The binder covers a patch of a Bacteroidales glycosyltransferase 2-like domain-containing protein where a helix with aromatic and polar side chains leads through a loop into a strand. The binder, a 69-residue miniprotein, pairs its third strand with that target strand and lays its own helix against the target's. All structures and binding changes here are computed by a model, not measured.

Target sequence: MTCAPILLFVYNRPAHTSQVVQSLQLNQLASESPLFVYSDAARTDEDVQAVEETRQLIREITGFASVTLIERDENWGLARNIIDGVTTQVNHFGQVIVLEDDLVVAPYFLQFMNDALETYRDEPSVGHIQGCDFTQDPSLPDTFLIKWTGSWGWATWDRAWNFSIPMGKRY

Starting binder, the first parent sequence: QAFRARPAAVLEVSASDGGDTVYLRAVIHENEDGDRFVSIFLSRTRTNDPELLRRALRALPERIRELFS

Here is the predicted structure of the unmutated complex.
Amino acid sequence: MTCAPILLFVYNRPAHTSQVVQSLQLNQLASESPLFVYSDAARTDEDVQAVEETRQLIREITGFASVTLIERDENWGLARNIIDGVTTQVNHFGQVIVLEDDLVVAPYFLQFMNDALETYRDEPSVGHIQGCDFTQDPSLPDTFLIKWTGSWGWATWDRAWNFSIPMGKRY
Amino acid sequence: QAFRARPAAVLEVSASDGGDTVYLRAVIHENEDGDRFVSIFLSRTRTNDPELLRRALRALPERIRELFS
Repeated sequence: MTCAPILLFVYNRPAHTSQVVQSLQLNQLASESPLFVYSDAARTDEDVQAVEETRQLIREITGFASVTLIERDENWGLARNIIDGVTTQVNHFGQVIVLEDDLVVAPYFLQFMNDALETYRDEPSVGHIQGCDFTQDPSLPDTFLIKWTGSWGWATWDRAWNFSIPMGKRY
Repeated sequence: QAFRARPAAVLEVSASDGGDTVYLRAVIHENEDGDRFVSIFLSRTRTNDPELLRRALRALPERIRELFS
């Protein structure tokens, strides 16, 4: 019943970002899902225009239960953004769905992620749900295999994220 | 060294209805310290039927528990 927040990490690819947002908007659960968009700042002067174009697009996003923009004032890099964004939201909501700006999703993506988050909520050995990069377009080949990594979109819970964060040396 | 997980086992299930098929994999990873965890993949599908997807998801919990028992 409760839809997990969607965390979308974007940078300097306005056309890709637009395509990912449109694919999410086609999902039936989009209107019930909070959306958090993490927009990194330009790393170099060469990226400034593309970052600003991306930011103009995300400021106009509609079709979600809420849209929250986190526009960084300086370049953080992807890893820092993901760690900060996921830690913040997973500890607030208990679960998250995570996407990057090049992961066009199928219309069943949000339903699958939310169903999986619920199905495995009480399975402590299950740490992550990982999505498929296929769409429902019949013209696409169905022989593509999904890689083992979570680079194609993923979901997790606070119980798993807090355990998997490195507990390294205390500095 | 950063936490590294290597696959130790793969379970695959499928669910079919009316020509639609969903494939799921449960990949068991083990880190350097021997801690194990599972990632659930939707590896392939040509359906947007939520009930078929749920049926596939529900086929895995008991099998995962058997591997971890």

## Variant 1: Leu57Thr

Leu57Thr is predicted to destabilize the complex severely. Leu57, in the binder's helix, rests against the target's Phe112, Asp115, Ala116, Thr119 and Tyr120. With threonine, the model cannot place the binder reliably. A short, polar, beta-branched residue probably fills this site poorly and suits the helix less well.

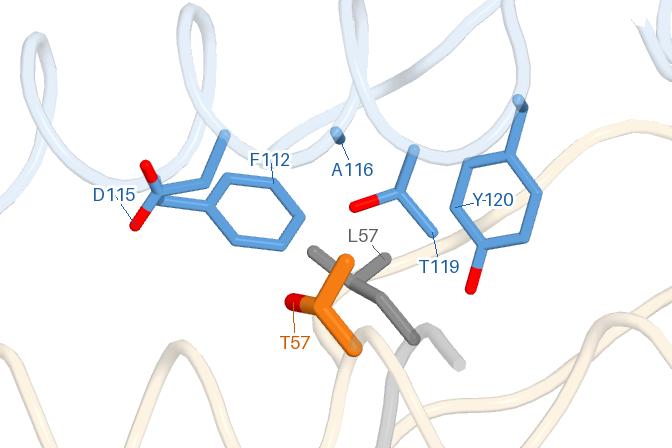
Leu57Thr beside target Phe112, Ala116 and Tyr120, with the old side chain gray, the new one orange and target residues blue. Throughout, dashed lines are the polar contacts of just the one model drawn; the description keeps to bonds found in a majority of the models.

## Variant 2: Leu24Phe, Arg25Lys, Leu57Val

This combination ranks far lower. In the parent sequence, Leu24 on the second strand touches target Phe112 and Arg25 grazes target Ile146; the variant has no dependable binding mode. Valine shares threonine's short, branched shape, making position 57 a suspect, but the mutations cannot be separated.

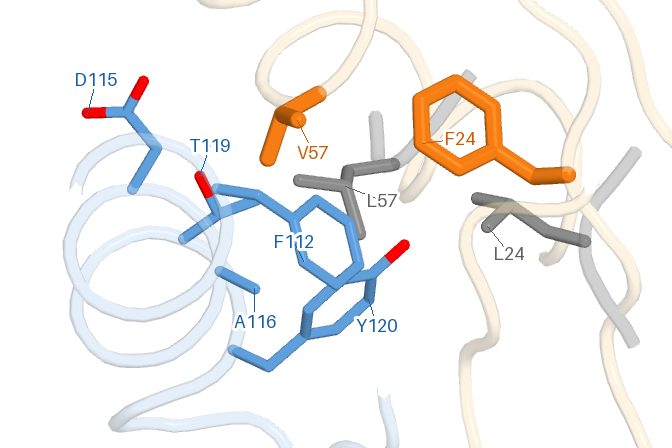
Leu57Val and Leu24Phe, with target Phe112, Ala116 and Tyr120.

## Variant 3: Ile40Met

Ile40Met also ranks far lower. Ile40, on the binder's third strand, hydrogen bonds through its backbone to target His128 and Gln130, while its side chain nestles against Tyr120, Val126 and Ile129. Methionine leaves the binder's placement uncertain. It is hydrophobic too, so its longer, unbranched shape is the likely problem.

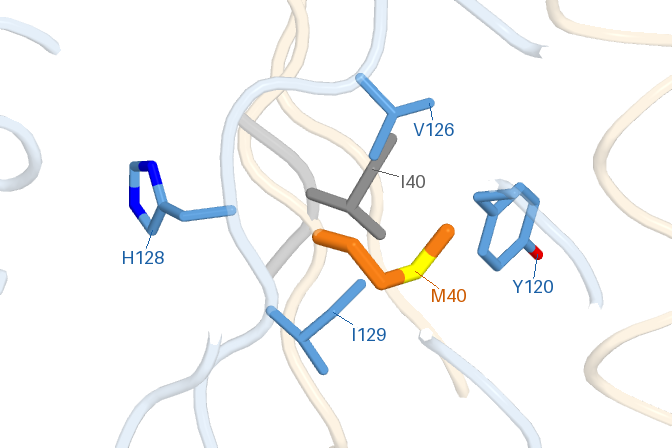
Ile40Met among target Tyr120, Val126, His128 and Ile129.

## Variant 4: Ile40Val

Ile40Val is predicted to destabilize the complex. Valine keeps the backbone pairing and the contacts with target Tyr120 and Val126, but no longer reaches Ile129. Binder Ser39 also loses its hydrogen bond to target Gln130. Beta branching seems to preserve the arrangement, while isoleucine's extra carbon helps fill the site.

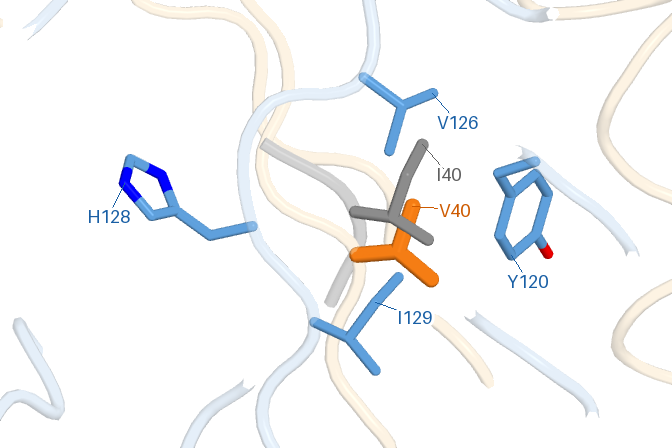
Ile40Val with target Tyr120, Val126, His128 and Ile129.

## Variant 5: Phe41Gln, Arg44Glu, Asn48Gly

Together these mutations are predicted to stabilize the complex, and the variant becomes the parent sequence. On the third strand, Gln41 hydrogen bonds to target Gln130, where phenylalanine only leaned against it. Position 44 trades a salt bridge with target Asp142 for contact with Phe144. The binder repositions, and its Gly48 and Leu42 largely let go of target Tyr108. Giving Gln130 a polar partner may help, but no mutation can be credited individually.

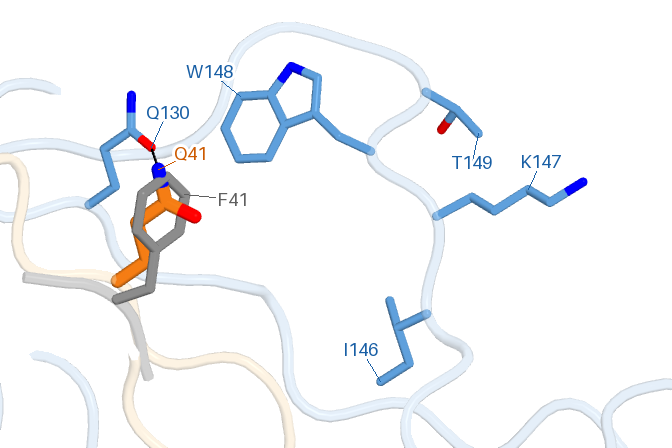
Phe41Gln near target Gln130, Ile146 and Trp148.

## Variant 6: Leu42Ala

With Leu42Ala, the design ranks far lower. Like leucine, alanine touches target Phe112 and pairs with the backbone of Gln130. The binder even settles into a position with new contacts, including a backbone hydrogen bond to target Cys132. These evidently do not compensate, probably because a methyl group buries much less hydrophobic surface than leucine.

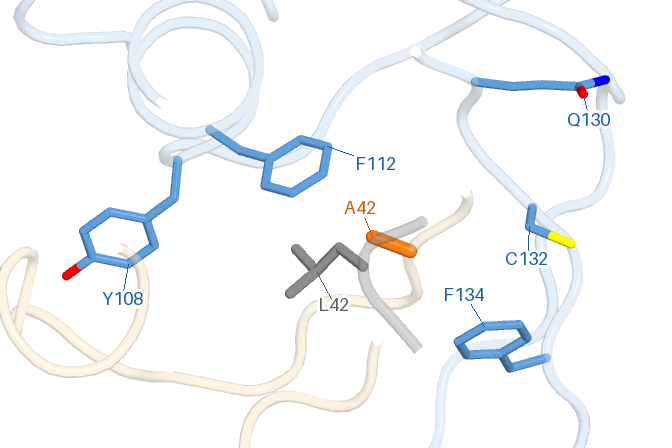
Leu42Ala with target Tyr108, Phe112, Gln130 and Cys132.

## Variant 7: Arg46Asn

Arg46Asn ranks higher and is carried into the parent sequence. Neither residue at this binder loop position contacts the target consistently. The binder does shift, bringing Leu53 of its helix against target Phe112. Any benefit is presumably indirect, perhaps through the loop's conformation.

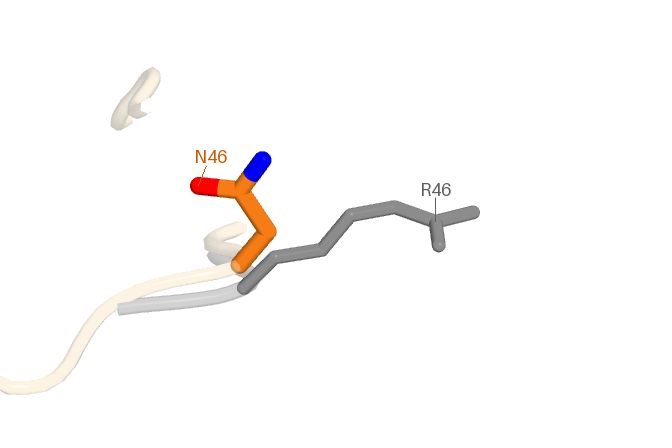
Arg46Asn, with the old binder overlaid on the new pose and no target residue near enough to draw.

## Variant 8: Leu57Asn

The model predicts that Leu57Asn destabilizes the complex. Asparagine stays against target Ala116, Thr119 and Tyr120 and adds a hydrogen bond to Tyr120, but loses Phe112 and Asp115. Binder Leu53 also leaves Phe112 as the binder moves. The new polar bond seems a poor trade for covering that aromatic ring.

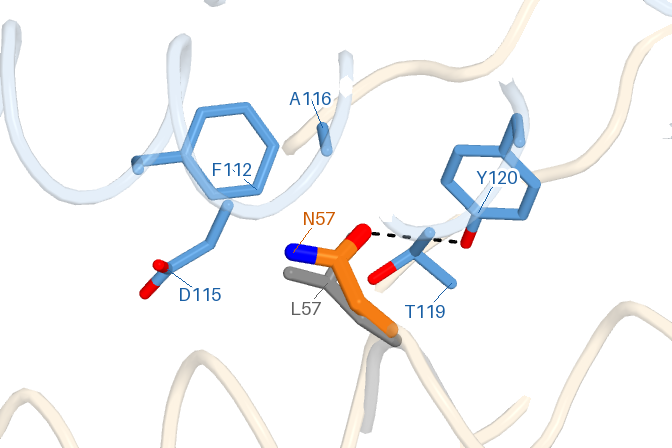
Leu57Asn with target Phe112, Asp115, Ala116, Thr119 and Tyr120.

## Variant 9: Ala2Tyr, Leu60Met, Arg65Ala

These three mutations rank lower than the parent sequence. Tyr2 only brushes the target, as alanine did, and Met60 keeps leucine's contact with target Tyr120. Ala65 gives up the salt bridge from the binder's helix to target Glu123, and binder Leu53 slips off Phe112. Either loss could contribute.

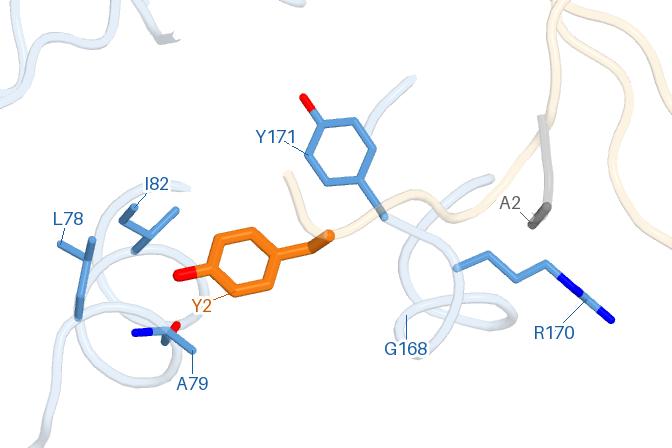
Ala2Tyr near target Ile82, Arg170 and Tyr171, with the old binder overlaid on the new pose.

## Variant 10: Arg4Lys, Ser39Ala, Ile40Leu

A large destabilization is predicted for this set, and the model finds no convincing placement for the binder. In the parent sequence, Arg4 has no lasting target contact and Ser39 only skims target His128 and Gln130. That points toward Ile40Leu, which removes beta branching as methionine did, although it is not tested alone.

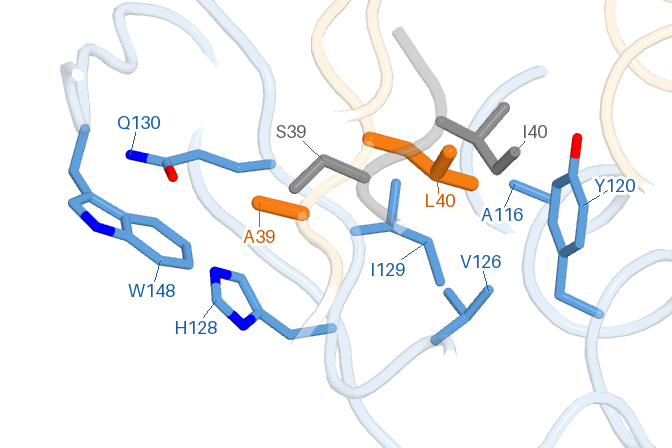
Ile40Leu and Ser39Ala with target Tyr120, Val126, His128, Ile129 and Gln130.

## Variant 11: Phe37Pro

Phe37Pro ranks far lower. Phenylalanine, early in the binder's third strand, lies against target His128. Proline merely grazes Ser125, and binder Ser39 meets His128 instead as the binder shifts. Besides removing the ring, proline lacks a backbone NH and may distort the pairing strand.

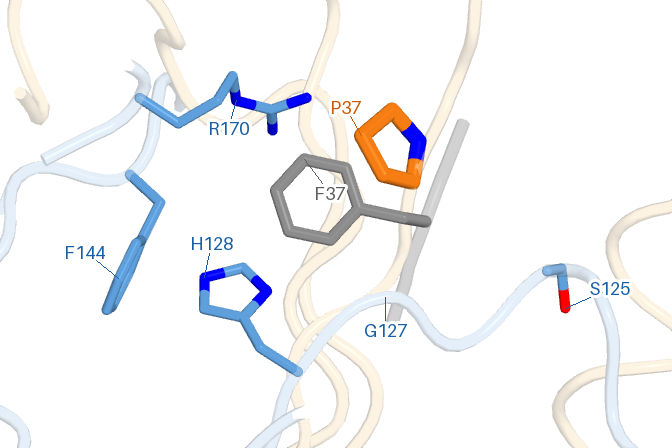
Phe37Pro near target Ser125, Gly127 and His128.

## Variant 12: Phe3Leu, Leu24Ile, Val38Ile

This trio is predicted to destabilize the complex. Ile24 still touches target Phe112, and Ile38 keeps valine's backbone bonds to Ser125 and Gly127 and its packing against Ser125 and Val126. However, Leu3 loses phenylalanine's contact with target Tyr171, and binder Leu57 parts from Thr119. Those losses or subtler changes of fit could be responsible.

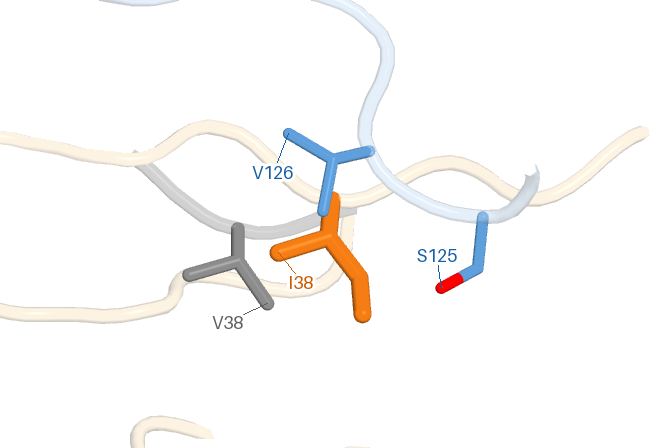
Val38Ile beside target Ser125 and Val126.

## Variant 13: Arg4Tyr, Glu30Gln, Asn31Asp

The ranking hardly moves with these mutations, so the parent sequence stays. Binder positions 4 and 30 do not engage the target before or after. Asp31 loses asparagine's contact with target Tyr171, and binder Leu53 leaves Tyr108, suggesting that both contacts can be spared here.

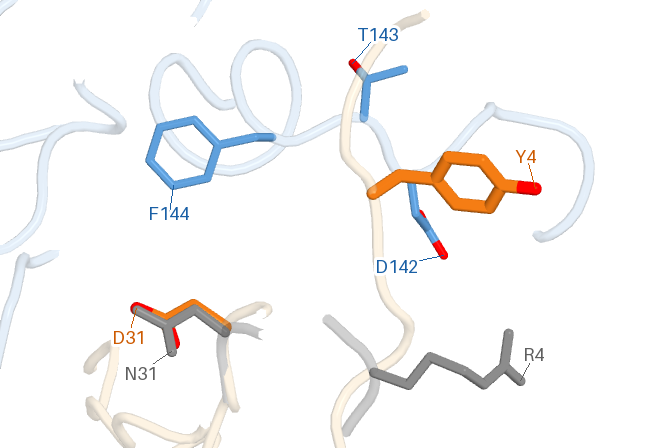
Arg4Tyr and Asn31Asp, with target Asp142, Thr143 and Phe144 and the old binder overlaid on the new pose.

## Variant 14: Gln1Ser

Gln1Ser leaves the predicted stability essentially unchanged and is not kept. Glutamine makes no consistent contact, and serine just brushes target Asp142, as might be expected at a loose chain end.

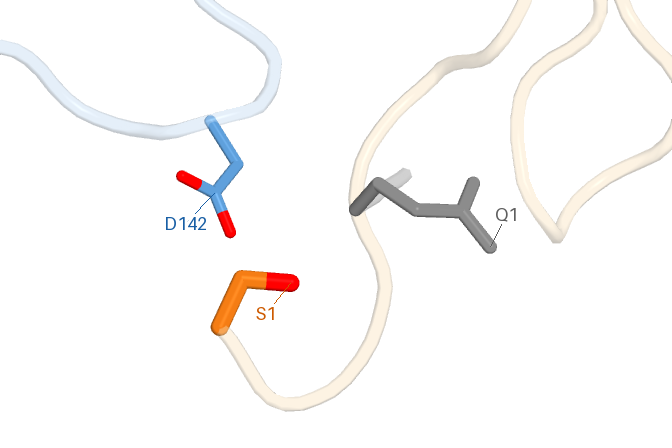
Gln1Ser near target Asp142, with the old binder overlaid on the new pose.

## Variant 15: Asp35Leu

Asp35Leu ranks about level with the parent sequence and is not adopted. On the third strand, leucine reaches target Phe163, which aspartate no longer holds in the parent sequence. The binder shifts, though, and its Leu42 loses a contact with target Trp152. The hydrophobic gain and loss may cancel.

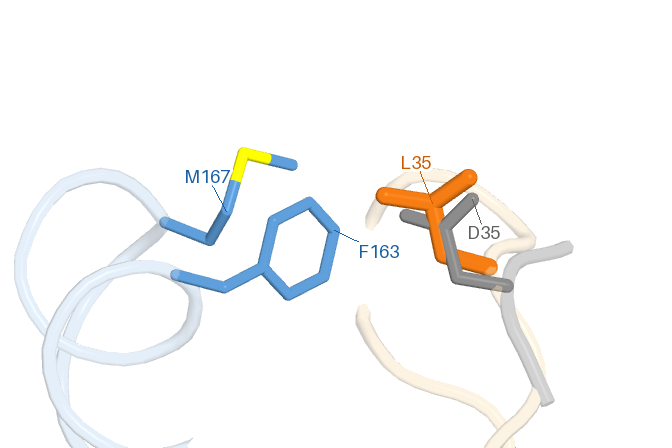
Asp35Leu with target Phe163 and Met167.

## Variant 16: Arg4Gly, Glu32Gln, Arg54Lys

These mutations make no appreciable difference to the ranking, and the parent sequence stands. Binder loop positions 4 and 32 remain uninvolved. In the helix, Arg54 forms a salt bridge with target Asp115, whereas lysine hardly reaches it. That ion pair appears to contribute little, perhaps because water competes for it.

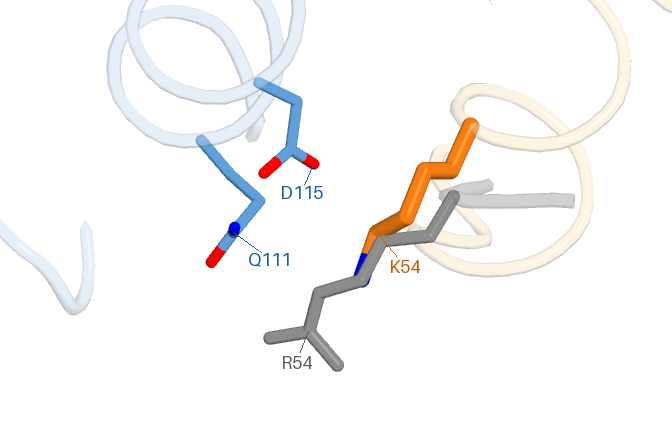
Arg54Lys beside target Gln111 and Asp115.

## Variant 17: Gln1Trp, Arg4Lys, Leu57Glu

This variant is predicted to destabilize the complex strongly. Trp1 gains a contact with target Ile82, and Lys4 stays uninvolved. Glu57 loses leucine's packing against target Thr119 and Tyr120 and puts a negative charge close to Asp115. In the repositioned binder, Leu42 leaves target Trp152 and Leu53 leaves Phe112. Repulsion in a largely hydrophobic site is the likeliest cause, though the mutation is not isolated.

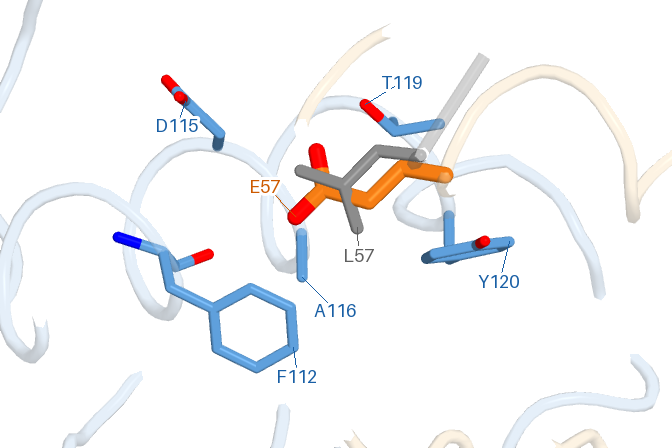
Leu57Glu with target Phe112, Asp115, Ala116, Thr119 and Tyr120.

## What the predictions favor

The best design is variant 7, which carries Phe41Gln, Arg44Glu, Arg46Asn and Asn48Gly. It ranks far higher than the starting binder, and its interface is predicted with confidence.

Final sequence: QAFRARPAAVLEVSASDGGDTVYLRAVIHENEDGDRFVSIQLSETNTGDPELLRRALRALPERIRELFS

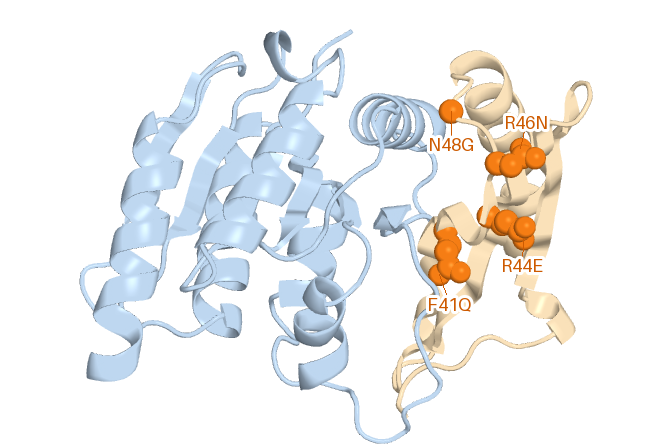
The final complex, with the target pale blue, the binder pale orange and the side chains that differ from the start as orange spheres.

The predictions favor a binder strand whose backbone, at Val38, Ile40 and Leu42, pairs with the target between Ser125 and Gln130. Position 40 prefers isoleucine, beta-branched and long enough to reach target Ile129. Position 42 needs leucine's bulk against Phe112 and Trp152, and Phe37 is best kept against His128. On the binder's helix, position 57 prefers leucine spanning target Phe112 to Tyr120, with Leu53 also covering Phe112. The Arg65 salt bridge to target Glu123 is worth keeping, though its value is not tested alone.

Glutamine at 41, glutamate at 44 and glycine at 48 are favored as a group, and Gln41 ends up against target Cys132, without its earlier hydrogen bond. Asparagine at 46 appears to help indirectly, while binder positions 1, 4, 30 to 32, 35 and 54 tolerate the substitutions in the variants that rank level.

The changes to avoid are proline in the pairing strand, smaller side chains at 40 or 42, loss of beta branching at 40, and short, polar or acidic residues at 57. In these models, extra hydrogen bonds and peripheral contacts do not make up for a poorer hydrophobic fit at the center.